ParB/Sulfiredoxin domain-containing protein: minibinder swaps and their predicted effects

The target is a ParB/Sulfiredoxin domain-containing protein from Actinomycetes, and the binder is an 88-residue minibinder.

Target sequence: MKRQPFPLADQVPDQLRGVLLDFWWDAERPWQLDLPVTRFPVERLCWQLDLPMWAVHGVPFQVSPAQVAAAPDRYPVQHARTMAADLRYPLHIAWLTGRPTVLDGVHRLLGAQLAGHPTVLVKVVPDDRFDDFAVPAP

Starting binder sequence: GLVKVSKKVAKELIKKLKAMKKEIKAVLKETSKAKSKVAKKLRKALRKLKKDIEKAIKKLENGEKVSIKMIKWLIAAHRFFMLLLYIR

Co-folded model of the target and the binder:
Amino acid sequence: MKRQPFPLADQVPDQLRGVLLDFWWDAERPWQLDLPVTRFPVERLCWQLDLPMWAVHGVPFQVSPAQVAAAPDRYPVQHARTMAADLRYPLHIAWLTGRPTVLDGVHRLLGAQLAGHPTVLVKVVPDDRFDDFAVPAP
Amino acid sequence: GLVKVSKKVAKELIKKLKAMKKEIKAVLKETSKAKSKVAKKLRKALRKLKKDIEKAIKKLENGEKVSIKMIKWLIAAHRFFMLLLYIR
């Protein structure tokens, strides 16, 4: 299956290169993988919280999770999502560029950090499974 | 690939596609005054997706044959944009 760049791939800030998957993928398909749930240190994932990965007023790549946490009144939508995040559900992570990287669940990661949790539940997605959730051209 | 789906399945698909269209329209409205290159490209991609959703809805409403692969693609594409904007 051929991976396709998503429509905004050329607009991803340099800071997010190697942090976001650069191909179009279906967020529901990783849940279909029967991956073990394990605990993983929050501190090893927190480097992402300083990156401008979240949207503001519908425009992507505008604000970091750390900025949202520091100014919740300024970023009420992203703050509310963080407060509503359900830590019973594991994050999806992968090793990208030699780093443990959150593919899905950054609101849960921020919530875990703010609550002082030392670990968070994760599913580790192996690199050879990415074609299982890539979306091909029609 | 083109198949004629049952009336029950068509009704369910139309409902889902219309909800997706409504969410896309909301993002287009929310971003309408943003002038950045990323905002302009987002709107262009969303307008294309919205148009393709509208075509699928019309075919389903008229009882025409549709591509299930195309409908699945539209659902996955919509889910990807919502993930990019609101769920992550």
């Amino acid at each position: 299956m051929k991976r396709q760049p998503f429509p905004l791939a050329d607009q991803v800030p340099d800071q997010l290169r190697g942090v976001l998957l650069d191909f179009w993928w279906d967020a529901e398909r990783p849940w279909q993988l029967d991956l073990p749930v394990t605990r993983f240190p929050v501190e090893r994932l927190c480097w992402q919280l300083d990156l401008p990965m979240w949207a503001v007023h519908g425009v992507p790549f505008q604000v970091s999770p750390a900025q949202v946490a520091a100014a919740p009144d300024r970023y009420p939508v992203q703050h509310a999502r963080t407060m509503a995040a359900d830590l019973r559900y594991p994050l999806h992570i992968a090793w990208l560029t030699g780093r443990p990287t959150v593919l899905d669940g950054v609101h849960r990661l921020l919530g875990a950090q703010l609550a002082g949790h030392p670990t968070v539940l994760v599913k580790v997605v192996p690199d050879d499974r990415f074609d299982d959730f890539a979306v091909p051209a029609p | 690939g083109l198949v004629k789906v049952s009336k029950k399945v068509a009704k369910e698909l139309i409902k889902k596609l219309k909800a997706m269209k409504k969410e896309i329209k909301a993002v287009l409205k929310e971003t309408s005054k943003a002038k950045s290159k990323v905002a302009k490209k987002l709107r262009k991609a969303l307008r294309k997706l919205k148009k393709d959703i509208e075509k699928a809805i019309k075919k389903l409403e008229n009882g025409e044959k549709v591509s299930i692969k195309m409908i699945k693609w539209l659902i996955a594409a919509h889910r990807f944009f919502m993930l990019l904007l609101y769920i992550r």

Structures and changes in binding alike were computed, not measured.

1. Trial 1 applied E30L + L42F to the starting design, the first reference. The pair likely made the binder neither tighter nor looser, by prediction, and the reference stayed. E30, on helix 1, lay against the target's H57; L30 reached H57 and G58. L42, on helix 2, touched the target's L8, and F42 added P60. Elsewhere, V38 lost its backbone H-bond to Q11 and L84 its contact with F61. The larger greasy surface may have been offset by those losses.

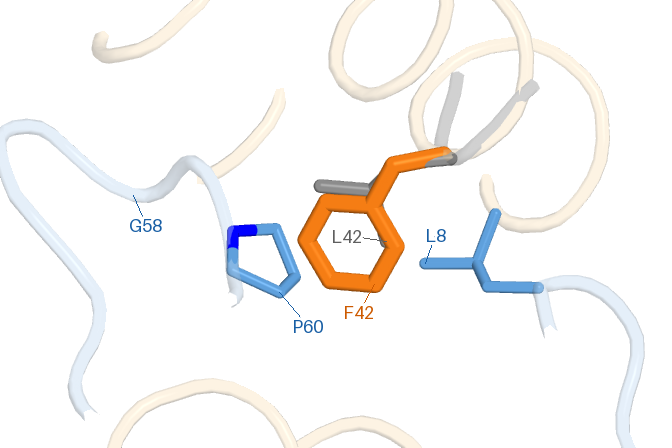
Close-up of L42F with target residues L8, G58 and P60; the old side chain is gray, the new one orange and the target blue. These views use one predicted model apiece and draw its polar contacts as dashes; only those that persist from model to model count as bonds in the text.

2. Trial 2 applied F81Y + L83W, both on helix 3. Here is what the pair did to this binder: it raised the predicted affinity, and both swaps entered the reference. Y81 kept F81's contacts with the target's P7 and W24. L83 had packed on W25 and A27; W83 kept both and added an H-bond to D104. Tryptophan offers a broad aromatic face plus a polar N-H, which plausibly suits a spot with both greasy and acidic neighbors. The swaps were not separated, so neither can be credited alone.

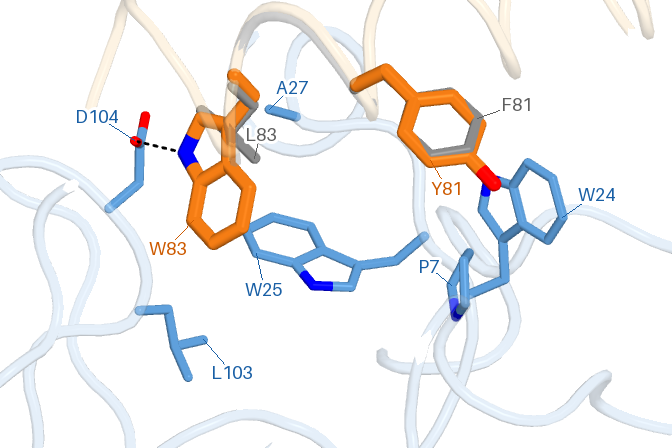
Close-up of L83W and F81Y with target residues P7, W24, W25, A27, L103 and D104.

3. Trial 3 applied V38P + R79K. The interface with the target was predicted to be far less stable, so the reference stayed. On helix 2, V38 had made a backbone H-bond to the target's Q11 and packed on Q11 and P60; P38 kept only the packing on Q11. On helix 3, K79 kept R79's salt bridge with D26 and gained one with E28. Proline lacks a backbone N-H and fits poorly inside a helix, a likely reason for the drop, though the pair was tested together.

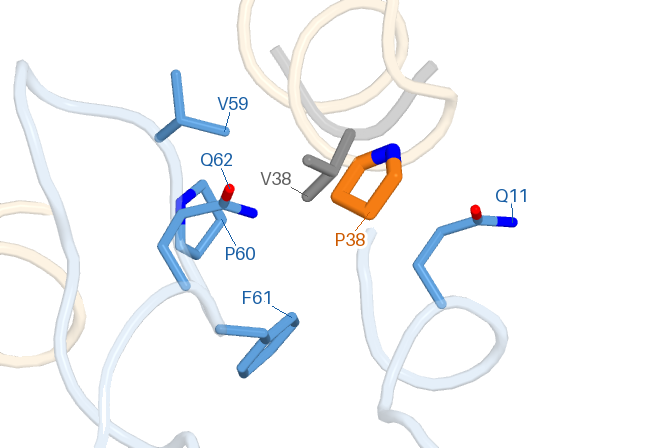
Close-up of V38P with target residues Q11, V59, P60, F61 and Q62.

4. Trial 4 applied K37T + A76S. Annotation: probably a neutral change, by prediction; the reference stayed. On helix 2, T37 still touched the target's Q11, as K37 had. On helix 3, A76 had packed on V135, and S76 kept that contact while adding an H-bond to D26. The extra polar contact brought no predicted gain, and the contacts do not show why.

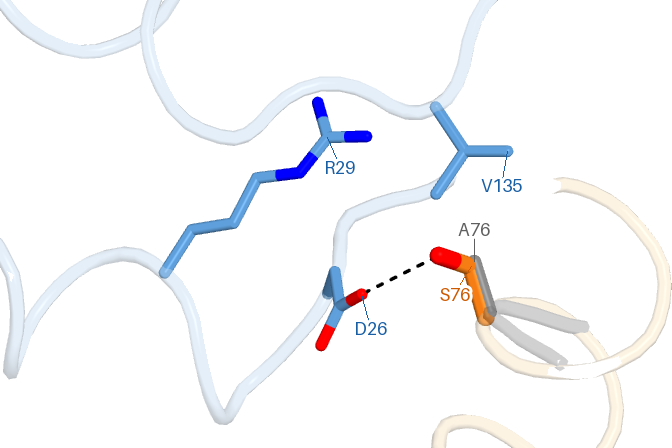
Close-up of A76S with target residues D26, R29 and V135.

5. Trial 5 applied V38A + L84I. With this pair, the predicted association with the target seemed to deteriorate, and the reference stayed. A38 kept the backbone H-bond to the target's Q11 but lost V38's contact with P60. On helix 3, L84 had packed on F6, P60 and F61; I84 no longer reached F61. L42 also came away from L8. Alanine is smaller than valine, so thinner greasy packing around P60 may explain part of the loss.

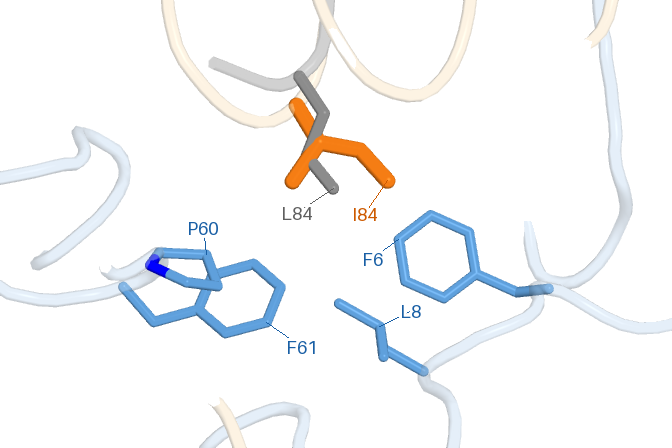
Close-up of L84I with target residues F6, L8, P60 and F61.

6. Trial 6 applied K37N + W73L. The pair likely made the binder, relative to the reference, neither tighter nor looser by prediction, and the reference stayed. N37 barely met the target's Q11, where K37 had packed. On helix 3, W73 had packed on W24 and P138 and made an H-bond to the backbone of P136; L73 kept only P138. These losses might have been expected to cost affinity, and the contacts do not explain why no cost was predicted.

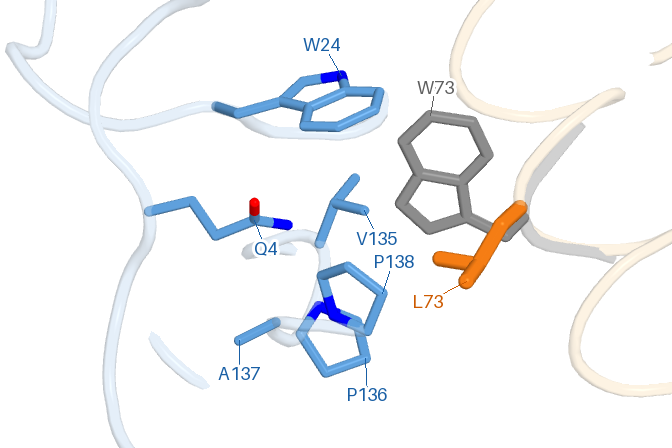
Close-up of W73L with target residues Q4, W24, V135, P136, A137 and P138.

7. Trial 7 applied L85Q + R88E, near the binder's C-terminal end. Here is what the pair did: it left the predicted affinity unchanged, and the reference stayed. L85, on helix 3, had packed on the target's G58; Q85 kept that and added an H-bond to the backbone of G58 and a backbone H-bond to Q78. R88 had formed a salt bridge with D104. E88 lost it, as expected between two acids, but paired backbone to backbone with V106. Gains and losses may have balanced.

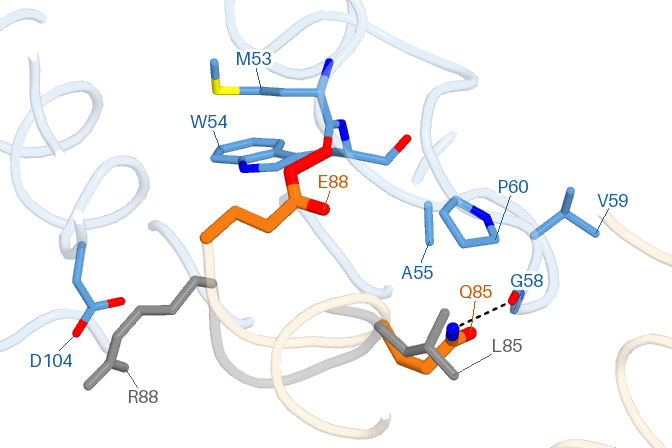
Close-up of R88E and L85Q with target residues M53, W54, A55, G58, V59, P60 and D104.

8. Trial 8 applied A77S + R88Q. The interface with the target was plausibly more stable, by prediction, and both swaps entered the reference. S77, on helix 3, kept A77's contact with the target's W24. R88 gave up its salt bridge with D104; Q88 instead made an H-bond to the backbone of M53, packed on W54, and paired backbone to backbone with G105 and V106. An uncharged amide can H-bond readily to backbone, which may be why the lost charge pair was affordable. A77S may also have contributed.

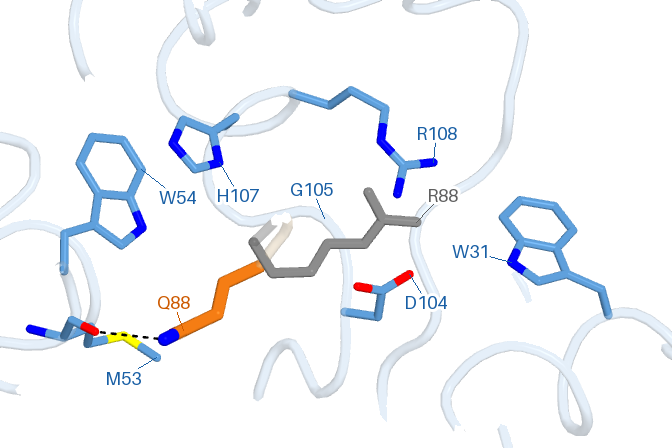
Close-up of R88Q with target residues W31, M53, W54, D104, G105, H107 and R108.

9. Trial 9 applied K37N + W73Y. Annotation: probably a neutral change, by prediction; the reference stayed. N37 again barely met the target's Q11. Y73 kept W73's packing on W24 and P138 and added V135. Tyrosine is also aromatic, which plausibly let it stand in for tryptophan here.

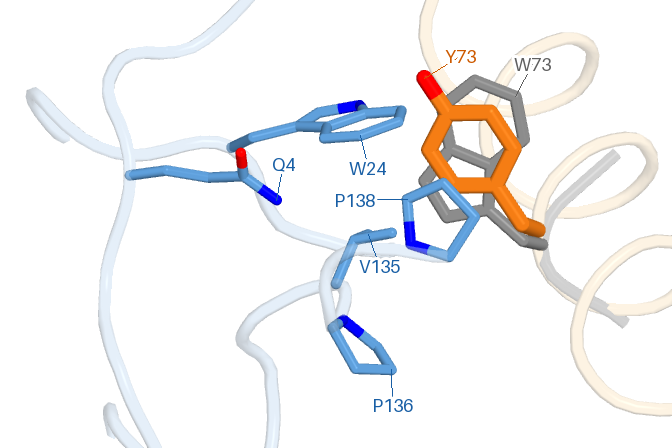
Close-up of W73Y with target residues Q4, W24, V135, P136 and P138.

10. Trial 10 applied K37A + A39N, both on helix 2. With this pair, the predicted association with the target seemed to hold, and the reference stayed. A37 hardly touched the target's Q11, while N39 kept A39's contact with V59. Around them, V38 picked up F61 and L42 picked up P60. Those small greasy gains may have made up for losing the lysine's contact.

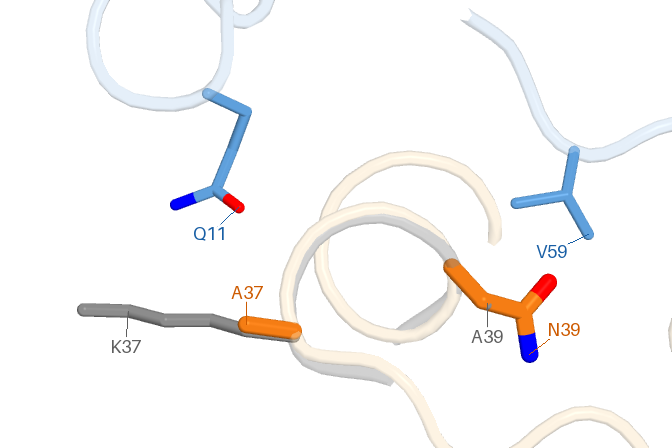
Close-up of A39N and K37A with target residues Q11 and V59.

11. Trial 11 applied W83H + L85V, both on helix 3. The pair likely made the binder looser than the reference, by prediction, and the reference stayed. W83 had packed on the target's W25 and A27 with an H-bond to D104; H83 kept only A27. L85 had packed on P60, and V85 touched G58 instead. Q88 also lost its H-bond to the backbone of M53 and its contact with W54. Histidine's smaller ring offers less surface than tryptophan, a plausible part of the cause.

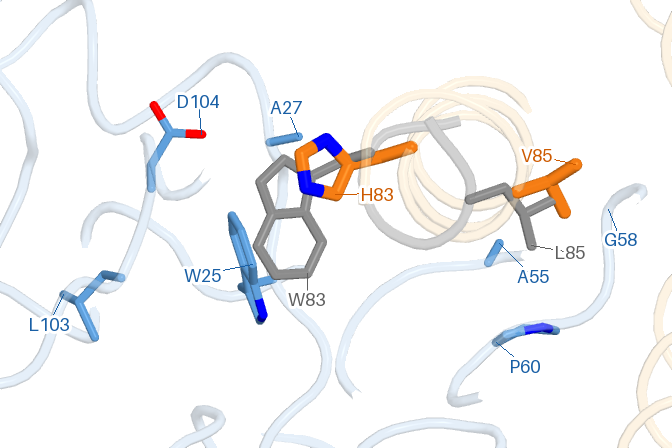
Close-up of W83H and L85V with target residues W25, A27, A55, G58, P60, L103 and D104.

12. Trial 12 applied A39N + I87V. Here is what the pair did: it kept the predicted affinity unchanged, and the reference stayed. N39 again held the contact with the target's V59. V87, at the end of helix 3, kept I87's backbone H-bond to H107. Since that bond comes from the backbone, trimming the side chain plausibly mattered little.

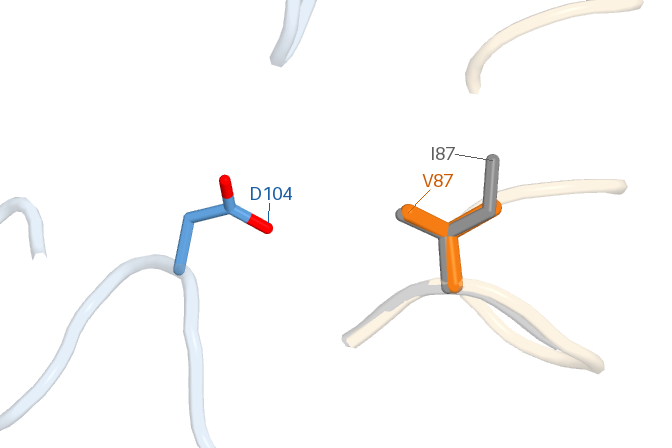
Close-up of I87V with target residue D104.

13. Trial 13 applied T31S + A34E. The interface with the target was plausibly more stable, by prediction, and both swaps entered the reference. S31, on helix 1, kept T31's contact with the target's G58. A34, in the loop that follows, had barely met V59; E34 packed on both H57 and V59. Nearby, E30 gained G58 and L85 gained V59. The longer side chain at 34 probably helped by covering more of the target, but T31S was not tested apart from it.

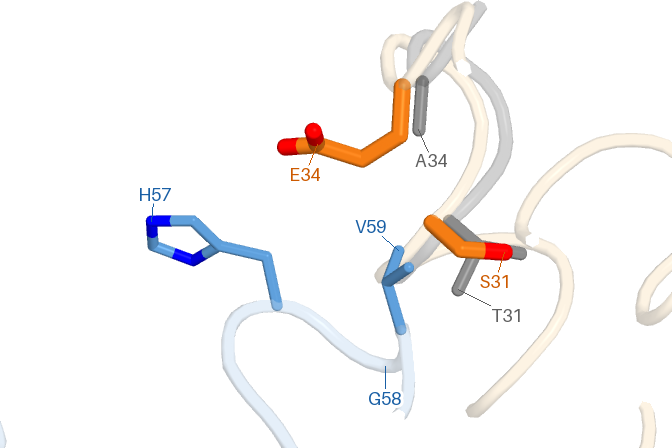
Close-up of T31S and A34E with target residues H57, G58 and V59.

14. Trial 14 applied V38F + L84K. Annotation: probably a much worse binder, by prediction; the reference stayed. F38 touched more of the target than V38 had, adding L8 and V59 to Q11, P60 and F61, but lost the backbone H-bond to Q11. L84 had packed on P60 and F61, and K84 only grazed them. A charged lysine is poorly suited to such greasy surroundings, a likely contributor to the drop.

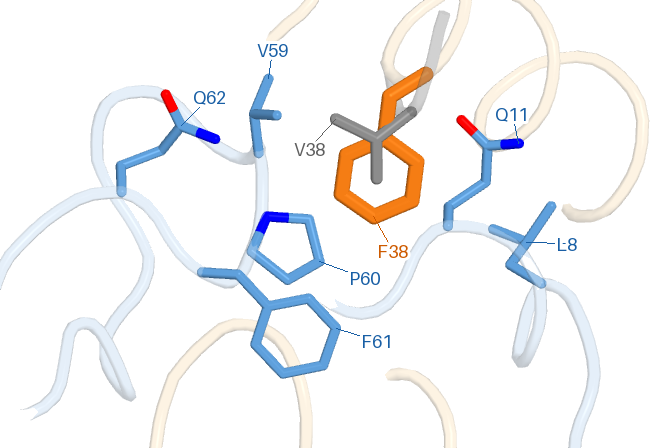
Close-up of V38F with target residues L8, Q11, V59, P60, F61 and Q62.

15. Trial 15 applied V27I + Q88N. With this pair, the predicted association with the target seemed to hold, and the reference stayed. I27, on helix 1, grazed the target's G58 just as V27 had. N88 kept the H-bond to the backbone of M53 and the backbone pairing with V106, and swapped Q88's packing on W54 for a backbone H-bond to it. Asparagine carries the same amide on a shorter chain, which plausibly explains the match.

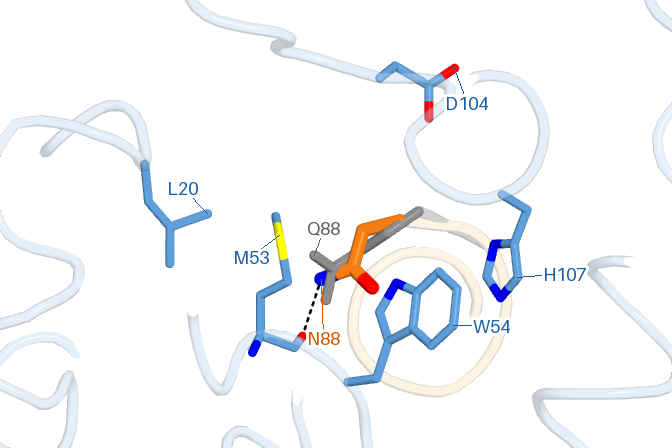
Close-up of Q88N with target residues L20, M53, W54, D104 and H107.

16. Trial 16 applied L42K + L85Y. The pair likely made the binder far looser than the reference, by prediction, and the reference stayed. K42 left the target's L8 for P60 and an H-bond to the backbone of G58. L85 had packed on A55, G58, V59 and P60 with a backbone H-bond to Q78; Y85 kept only G58. E30 also lost its contacts with G58. Placing a charge where leucine met leucine is a plausible part of the cause.

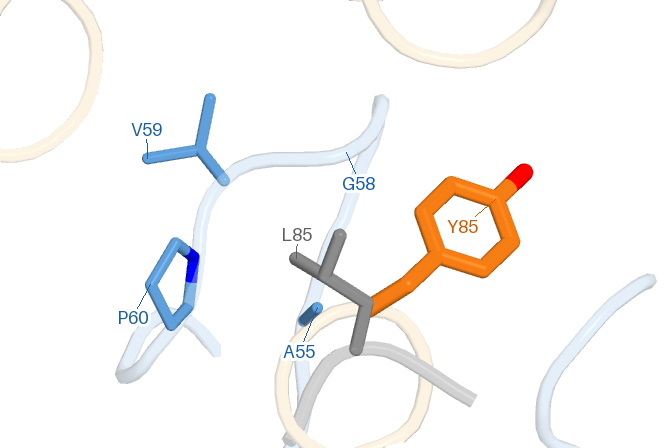
Close-up of L85Y with target residues A55, G58, V59 and P60.

The best design overall was the reference set in trial 13, carrying T31S, A34E, A77S, F81Y, L83W and R88Q. It was predicted to bind far better than the starting design.

Final binder sequence: GLVKVSKKVAKELIKKLKAMKKEIKAVLKESSKEKSKVAKKLRKALRKLKKDIEKAIKKLENGEKVSIKMIKWLIASHRFYMWLLYIQ

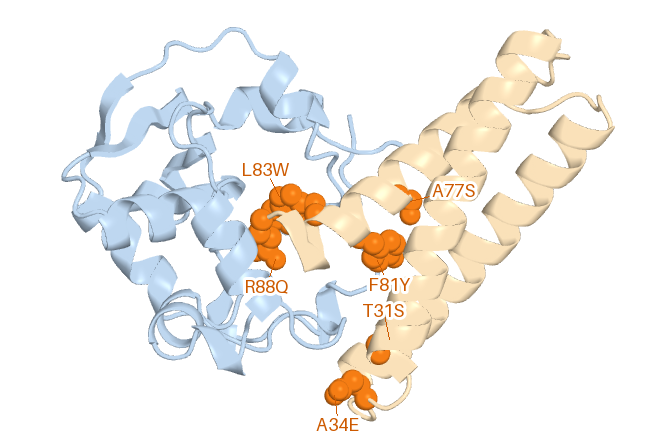
The whole final complex, with the target pale blue, the binder pale orange, and the side chains that differ from the start shown as orange spheres.

What this target wants from a binder, as far as the predictions go, is a greasy core with polar contacts at its edges. Binder positions 38, 42, 84 and 85 face the target's L8 and the G58 to F61 stretch. The predictions favor valine at 38 and leucine at 84; proline, alanine and phenylalanine at 38, and isoleucine and lysine at 84, all came in losing pairs. Leucine suits 42 and 85, although phenylalanine at 42 and glutamine at 85 came in neutral pairs. Tryptophan is favored at 83, beside W25, A27 and D104. Position 88 favors an uncharged amide that can reach the backbone of M53, and 34 favors a longer side chain such as glutamate near H57 and V59. Positions 37, 39 and 73 tolerated the changes tried. The main things to avoid are proline within helix 2 and lysine at the greasy positions 42 and 84. Because every trial paired two swaps, these lessons about single positions remain tentative.